# Editing an antibody Fv against TPR repeat-containing protein 08

The Fv covered a largely helical surface on TPR repeat-containing protein 08 from Orientia tsutsugamushi. This surface combined aliphatic and aromatic side chains with acidic glutamates and a tryptophan set in a loop.

Target sequence: MRLKELGQYQKAIEIFNTTILYKPDLAVAYYAKGISLCELWQHQKAIKHYGAAIQYNPNDADFYISKGISLYELGQHQEAIDLFRNWLR

Starting design: VH: QVQLVQSGAEVKKPGSSVKVSCKASGYIFTFSSMSWVRQAPGQGLEWMGRIQIYYGTTNYAQKFQGRVTITADKSTSTAYMELSSLRSEDTAVYYCARLPTGIPSENARFYWGQGTTVTVSS VL: QSVLTQPPSASGTPGQRVTISCSGSSSNIGSDGVNWYQQLPGTAPKLLIYDNNKRPRGVPDRFSGSKSGTSASLAISGLQSEDEADYYCAALDDSLNAIVFGGGIKLTVL

Predicted complex (target, then binder):
């Protein structure tokens, strides 16, 4: 995802919030919000939304990889490693 | 254990470019970010930008936008910072660093490289 | 000018408590955790405090941090001669999407 200005990440999050309001079980919306939150340095919030993406679609490897990266960035190394191992199944 | 080892000092002419390397070890480089920070002689710390290595996405301080390029080579666990159109005011020590953001756990580790002196003189 | 404001210097004598201040805004200190760095002469900075008041492993508990509104403080109790260094506050600034630093404060131990 390519963003040119600070405001684009914040606008993207608001669009995904609206999408989630209308489609509260759409996994890709939570995932896309998580990506935008990482661009804003908000890994803890991103983890929450990646978790929601996994809840609504547990079969997309990208959700597990991205959650693991944010966990690793925050120093939760063992949880990140365990998460990576789980998606290899 | 974690090490960030930077390339050696450089002397550059105004108008040229410099590329500083930062080789990481002791952690999973690809699943991390790397920031670059500089410090002019007798001056304070100045954040230049960062790369999220897995995604390849970058974020630059507005002051350096258009002159700085931060890259990474996953296969060698090495991050790079390139600064173009150098001026005498770019004379500084340049650091790579893993910096805290958000609410890290107590097991999070944050490190600075040893610094790379770049001197811009005519 | 730095985005975060620190006094240029402070001093104390061994055994005393010193407090180092840092002033920001709602877009940085008011919204994001404050980090503190110690820089000994001729060395790279070292993380001293993160997320306002948390100490990394190996940092003595005589270093403590706090935050109130848009201001932050670093306190050093039991001041020692090796605490003579430059100290920087830092925070993410939401409006800039960038890490911002204070100008640094030179602490002299008399």
């Amino acid at each position: 995802m390519r963003l040119k200005e600070l405001g684009q990440y914040q606008k993207a999050i608001e669009i995904f919030n609206t999408t989630i309001l209308y489609k509260p079980d759409l996994a890709v919306a939570y995932y896309a919000k998580g990506i935008s939150l990482c661009e804003l340095w908000q890994h803890q919030k991103a983890i929450k939304h990646y978790g929601a993406a996994i809840q609504y679609n547990p079969n997309d490897a990208d959700f597990y990889i991205s959650k693991g990266i944010s966990l690793y960035e925050l120093g939760q190394h063992q949880e990140a490693i365990d998460l990576f191992r789980n998606w290899l199944r | 254990q974690v090490q960030l080892v930077q390339s050696g000092a450089e002397v550059k002419k105004p108008g040229s470019s410099v590329k500083v390397s930062c080789k990481a070890s002791g952690y999973i480089f690809t699943f991390s970010s790397m920031s670059w920070v500089r410090q002019a002689p007798g001056q304070g710390l100045e954040w230049m930008g960062r790369i999220q290595i897995y995604y390849g996405t970058t974020n630059y301080a507005q002051k350096f936008q258009g002159r700085v390029t931060i890259t990474a080579d996953k296969s060698t666990s090495t991050a790079y910072m390139e600064l173009s159109s150098l001026r005498s005011e770019d004379t500084a020590v340049y650091y790579c660093a893993r910096l805290p953001t958000g609410i890290p756990s107590e097991n999070a580790r944050f490190y600075w490289g040893q610094g790379t002196t770049v001197t811009v003189s005519s | 000018q730095s985005v975060l404001t620190q006094p240029p210097s402070a001093s104390g004598t061994p055994g005393q408590r010193v407090t180092i201040s840092c002033s920001g805004s709602s877009s940085n200190i008011g919204s994001d955790g404050v980090n503190w760095y110690q820089q000994l002469p001729g060395t790279a900075p070292k993380l001293l405090i993160y997320d306002n008041n948390k100490r990394p492993r190996g940092v003595p508990d005589r270093f403590s941090g706090s935050k109130s509104g848009t201001s932050a403080s670093l306190a050093i109790s039991g001041l020692q001669s090796e605490d003579e260094a430059d100290y920087y506050c830092a925070a993410l600034d939401d409006s800039l999407n960038a890490i911002v630093f204070g100008g640094g404060i030179k602490l002299t131990v008399l």

Binder residues carry the prefix VH or VL, all others belong to the target, and numbering is sequential along each chain. All structures and outcomes here were computed, and no affinity was measured.

At the start, CDR-H1 lay against target Ile69, Tyr72, Glu73 and Phe84, while CDR-H2 reached Ile35, Glu39 and the helix around Ile65. CDR-H3 and CDR-L3 both met target Trp41. Each variant was compared with the template, meaning the best design up to that point.

## VH Ile103Leu

VH Ile103Leu, in CDR-H3, scored level with the template and was not kept. Isoleucine had only grazed target Gln44 and Leu74, whereas leucine settled against Gln44. The two isomers have similar size and hydrophobicity, and the closer contact brought no clear predicted benefit.

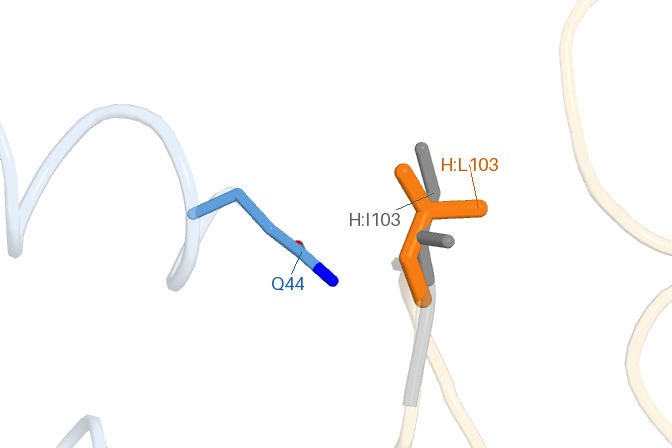
VH Ile103Leu beside target Gln44, with the old side chain in gray, the new one in orange and the target in blue. The close-ups each come from a single predicted structure, whose polar contacts are dashed; the text follows the consensus of the predictions, so the two can differ.

## VH Phe31Arg

In CDR-H1, VH Phe31Arg was predicted to weaken binding greatly. Phenylalanine had rested on a hydrophobic patch formed by target Ile69, Tyr72 and Phe84. The arginine variant could not be placed reliably, so its contacts were unknown, but a flexible, charged side chain probably suited this patch poorly.

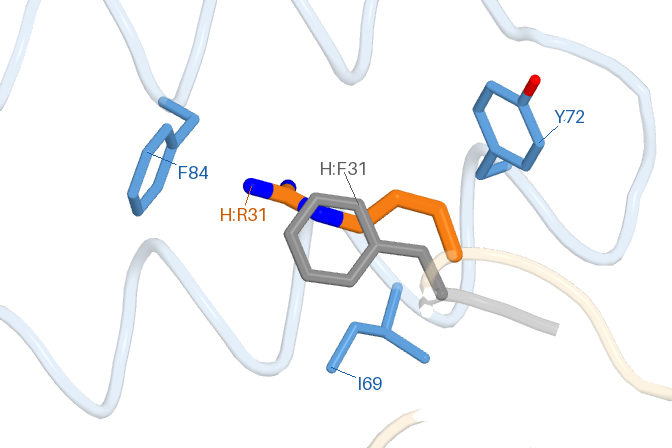
VH Phe31Arg with target Ile69, Tyr72 and Phe84.

## VL Leu92Lys

The predicted effect of VL Leu92Lys, in CDR-L3, was neutral, and leucine stayed. Lysine preserved the packing against target Trp41 and added a hydrogen bond to the Leu40 backbone. Gains and losses may have cancelled: VH Gln52 gained a bond to Glu73, for example, while VL Asn97 lost one to Trp41.

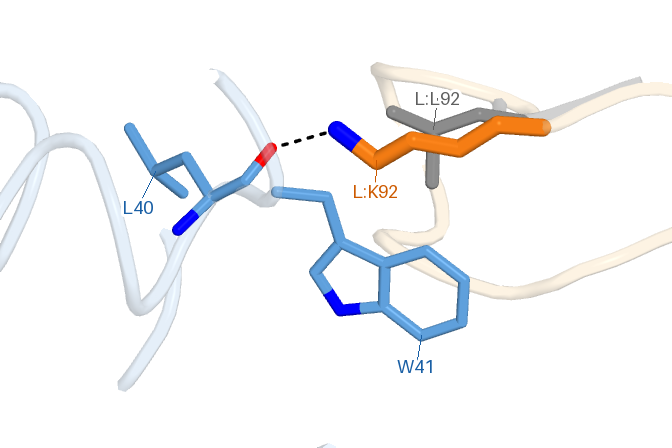
VL Leu92Lys with target Leu40 and Trp41.

## VH Arg98Val

VH Arg98Val, in CDR-H3, scored far below the template. Arginine had made only marginal contact with target Tyr72 and Glu73, and the valine variant had no dependable placement. Such light contacts did not explain the loss, although the positive charge may have complemented Glu73, or the long side chain may have supported the loop.

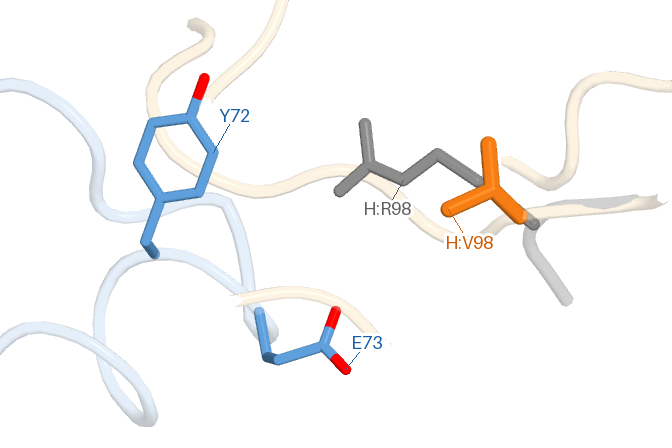
VH Arg98Val laid onto the template's pose, with target Tyr72 and Glu73.

## VH Ser33Lys

VH Ser33Lys made a much poorer predicted binder. This CDR-H1 serine had hydrogen-bonded to target Glu73 through both its backbone and its hydroxyl, while the lysine variant's position was uncertain. Lysine can pair with glutamate, but there was probably too little room here for so long a side chain.

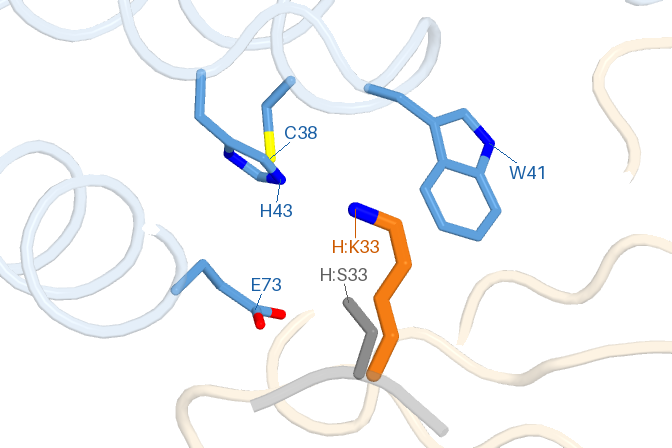
VH Ser33Lys with target Cys38, Trp41, His43 and Glu73.

## VH Phe31Thr

VH Phe31Thr was expected to reduce affinity sharply. It removed the ring that had covered target Ile69, Tyr72 and Phe84, and no trustworthy binding geometry emerged. Since small, neutral threonine fared badly just as long, charged arginine had, the missing hydrophobic ring was the likely common cause.

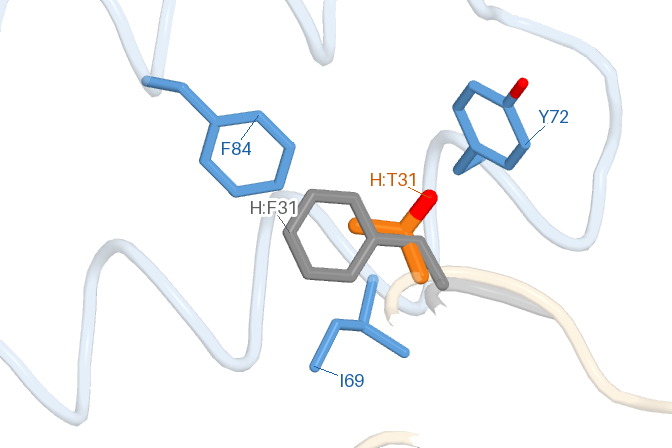
VH Phe31Thr with target Ile69, Tyr72 and Phe84.

## VH Arg50Gln

In CDR-H2, VH Arg50Gln had a negative predicted effect. Arginine had lain against target Trp41 while hydrogen-bonding to the backbone of Cys38 and Glu39. The new contacts could not be assigned with confidence, but the shorter glutamine probably lacked the reach to do both jobs.

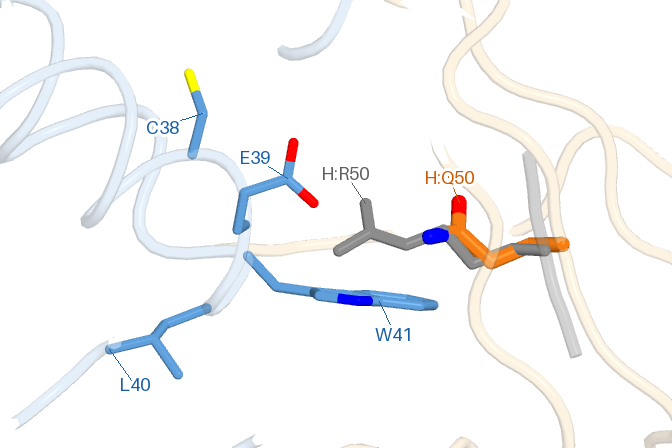
VH Arg50Gln with target Cys38, Glu39, Leu40 and Trp41.

## VH Ile28Thr

VH Ile28Thr, in CDR-H1, scored below the template. Threonine retained isoleucine's packing and backbone hydrogen bond with target Tyr72, and added a side-chain bond to it. Elsewhere, VH Arg50, VH Thr57 and VL Asn97 lost bonds to Glu39, which may have outweighed the local gain.

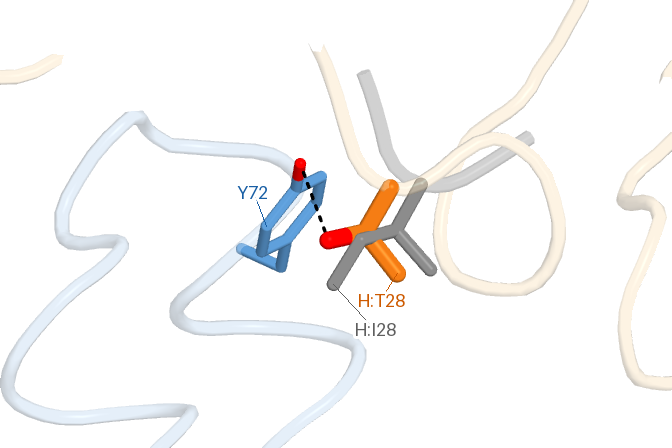
VH Ile28Thr with target Tyr72.

## VL Ile99Leu

Predicted binding was essentially unchanged by VL Ile99Leu in CDR-L3, so the starting design remained the template. Both side chains leaned on target Trp41, suggesting that this contact tolerated different branching when nonpolar bulk was preserved.

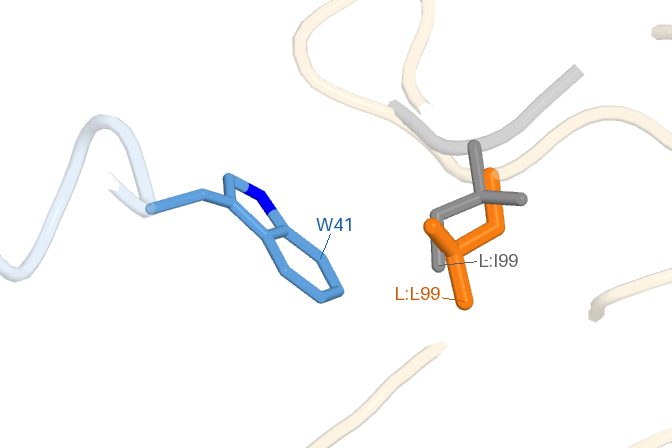
VL Ile99Leu with target Trp41.

## VH Thr101Val

VH Thr101Val, in CDR-H3, was predicted to strengthen binding and became the template. Both residues packed against target Trp41, but valine has a methyl in place of threonine's hydroxyl, plausibly a better match for the indole ring. Farther along the loop, VH Asn107 gained contact with Gly75, and VH Arg109 gained packing and a hydrogen bond with His77, which may also have helped.

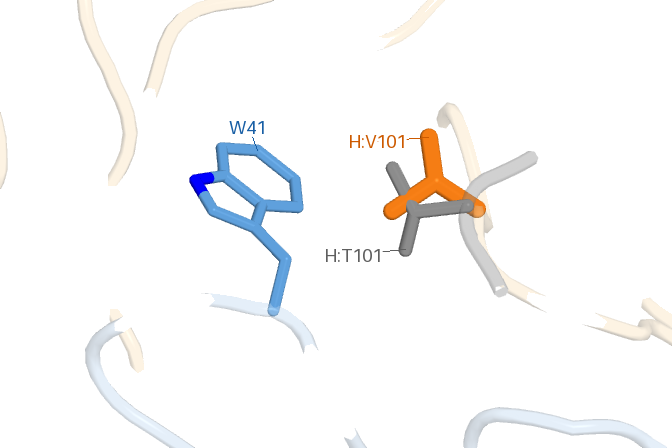
VH Thr101Val with target Trp41.

## VL Ile99Val

VL Ile99Val gave a poorer predicted binder than the new template. Valine still touched target Trp41, but VH Arg98 lost a salt bridge that it made with Glu73 in this template. Hydrogen bonds from VH Gln52 to Glu39 and from VH Ser105 to the Leu74 backbone also disappeared. Given that leucine had been tolerated, valine may have been too small to keep the Fv seated.

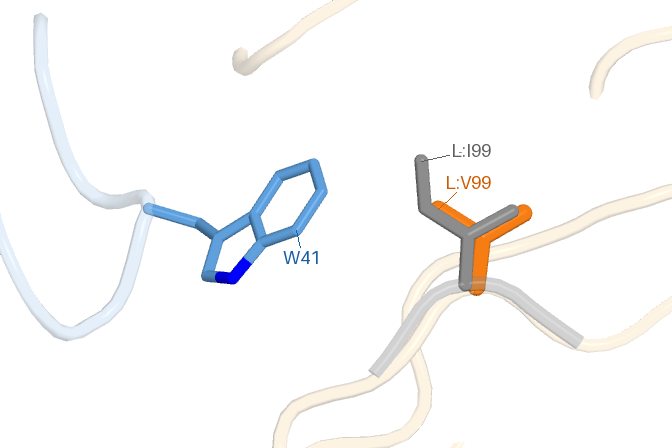
VL Ile99Val with target Trp41.

## VH Ser32Lys

The predicted effect of VH Ser32Lys, in CDR-H1, was strongly negative. Serine had scarcely reached target Tyr72 and Glu73, whereas lysine pressed against both and hydrogen-bonded to their backbones. However, the VH Arg98 salt bridge to Glu73 vanished, as did the VH Asn107 contact with Gly75 and the VH Arg109 bond to His77. Lysine seemed to gain its contacts at the expense of CDR-H3.

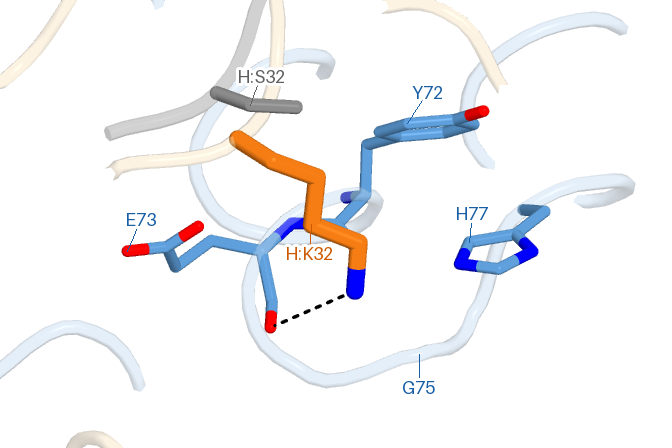
VH Ser32Lys with target Tyr72, Glu73, Gly75 and His77.

## VL Asn97Arg

VL Asn97Arg, in CDR-L3, was expected to reduce affinity substantially. Asparagine had nestled against target Met1, Leu6 and Leu40 while hydrogen-bonding to Trp41 and the Glu39 backbone. Arginine kept the Glu39 bond and formed a salt bridge with Glu5, but gave up the rest. CDR-H2 also lost bonds to Glu39, suggesting that the larger side chain disturbed a closely fitted network.

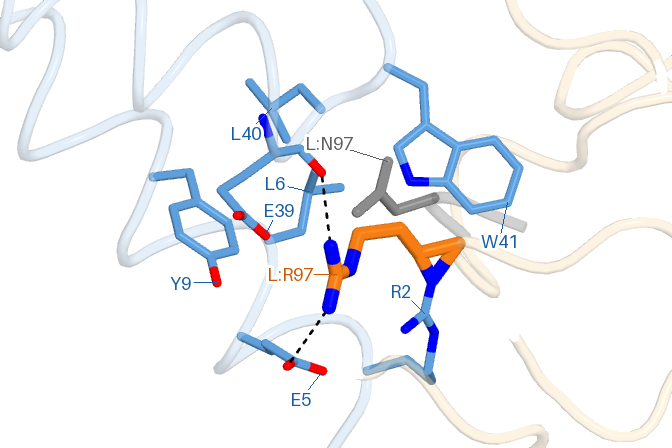
VL Asn97Arg with target residues including Glu5, Leu6, Glu39, Leu40 and Trp41.

## VH Ala108Ser

With VH Ala108Ser in CDR-H3, the design scored far below the template. Alanine had brushed target Glu73, Leu74 and Gly75, and serine brushed only the latter two. VH Asn107 lost its contact with Gly75, and VH Arg109 its bond to His77. The faint direct contacts explained little, though the added hydroxyl may have unsettled the loop.

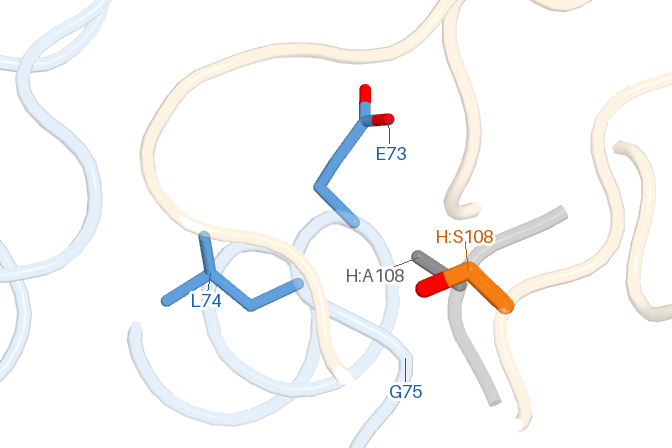
VH Ala108Ser with target Glu73, Leu74 and Gly75.

## VH Phe31Glu

VH Phe31Glu was predicted to weaken binding severely. In this template the ring lay on target Ile69 and Phe84, and the glutamate variant could not be positioned with certainty. Burying a carboxylate against nonpolar groups is costly, and the result again pointed to a need for hydrophobic bulk here.

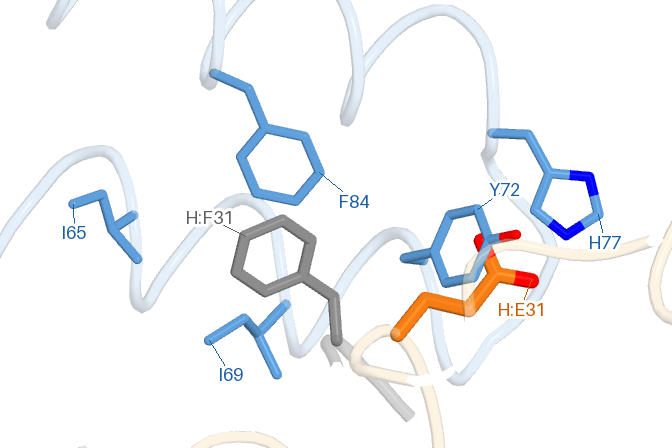
VH Phe31Glu laid onto the template's pose, with target Ile65, Ile69, Tyr72, His77 and Phe84.

## VH Asn59Ser

VH Asn59Ser, in CDR-H2, left the expected affinity about the same and was not carried forward. Serine touched target Met1 as asparagine had, so either small polar residue appeared adequate. VH Asn107 lost its contact with Gly75 without evident cost.

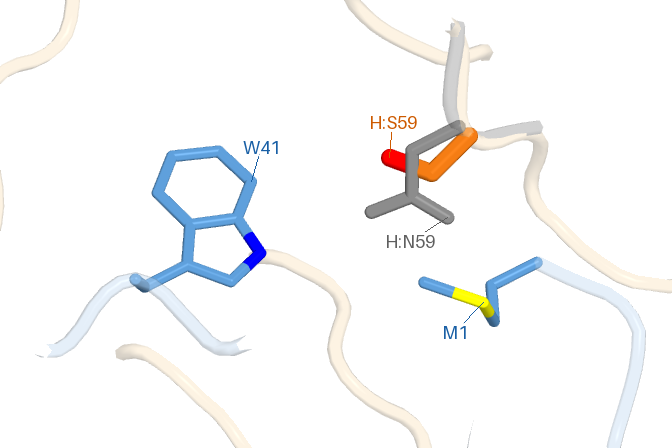
VH Asn59Ser with target Met1 and Trp41.

## VH Pro104Thr

VH Pro104Thr, in CDR-H3, produced a better predicted binder and became the template. Proline had skimmed target Leu74, and threonine made no persistent target contact, so the benefit was probably indirect. VH Ile103 now rested on Leu74 and VH Arg50 bonded to the Cys38 backbone, while VH Ser105 lost its bonds to Leu74 and Gly75. Removing proline's backbone constraint may have let the loop settle differently.

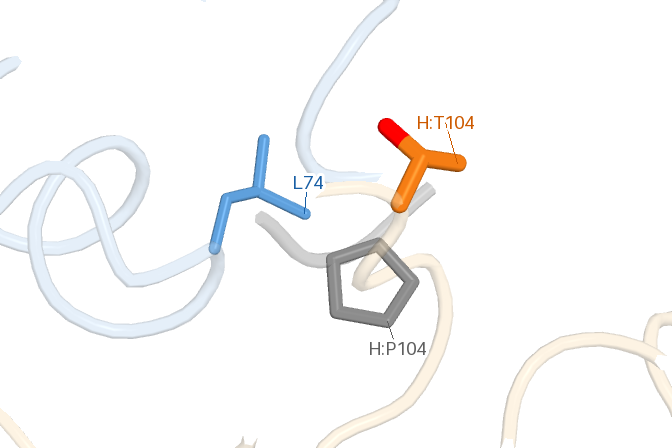
VH Pro104Thr with target Leu74.

## VL Asn97Met

VL Asn97Met scored below the template. Methionine spread across target Met1, Leu6, Leu40 and Trp41 but lost asparagine's hydrogen bonds to Glu39 and Trp41. VH Arg50 also lost its bonds to Cys38 and Glu39, and VH Gln52 its bond to Glu39. As with arginine, new contacts apparently could not replace those of the compact amide.

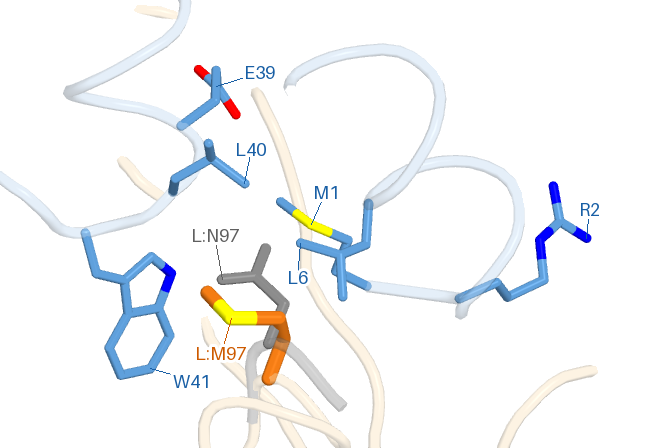
VL Asn97Met with target residues including Met1, Leu6, Glu39, Leu40 and Trp41.

## The final design: VH Thr101Val/Pro104Thr

Final sequences: VH: QVQLVQSGAEVKKPGSSVKVSCKASGYIFTFSSMSWVRQAPGQGLEWMGRIQIYYGTTNYAQKFQGRVTITADKSTSTAYMELSSLRSEDTAVYYCARLPVGITSENARFYWGQGTTVTVSS VL: QSVLTQPPSASGTPGQRVTISCSGSSSNIGSDGVNWYQQLPGTAPKLLIYDNNKRPRGVPDRFSGSKSGTSASLAISGLQSEDEADYYCAALDDSLNAIVFGGGIKLTVL

The best design carried VH Thr101Val/Pro104Thr, both in CDR-H3. It scored far above the starting design, and its interface was predicted with moderate confidence.

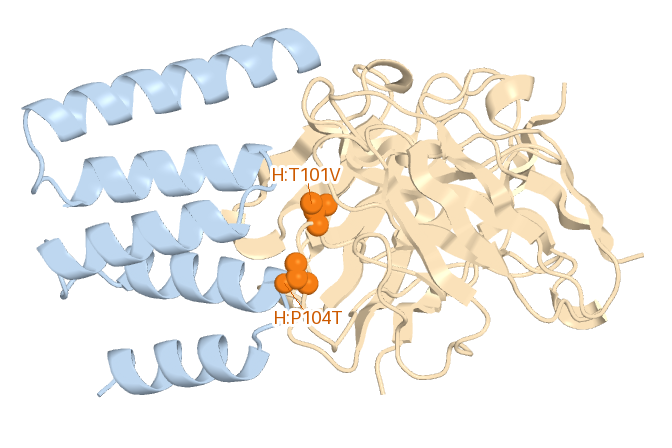
The final complex, with the target in pale blue, the binder in pale orange and the VH Thr101Val/Pro104Thr side chains as orange spheres.

## What this target wanted from a binder

The predictions favored nonpolar packing around target Trp41, with valine at VH 101 and isoleucine or leucine at VL 99. On the patch formed by Ile69, Tyr72 and Phe84, they favored the aromatic VH Phe31 over every polar or charged replacement tried, and isoleucine over threonine at VH 28. VH Trp47, VH Tyr54 and VH Tyr55 also supplied packing but were never varied.

Around target Cys38, Glu39 and Trp41, the preferred hydrogen-bonding partners were the long VH Arg50 and the compact VL Asn97, accompanied by VH Gln52 and VH Thr57. Near Glu73, the predictions favored keeping VH Arg98 together with the small VH Ser32, VH Ser33 and VH Ala108. Threonine was preferred to proline at VH 104, probably through loop shape.

The edits to avoid were those that put lysine at VH 32 or 33, added a hydroxyl at VH 108, shortened VH Arg50, VH Arg98 or VL Ile99, or removed the ring at VH 31. Several variants gained a local contact yet scored lower as bonds to Glu39 or Glu73 disappeared, so a new contact had to be judged against the whole interface.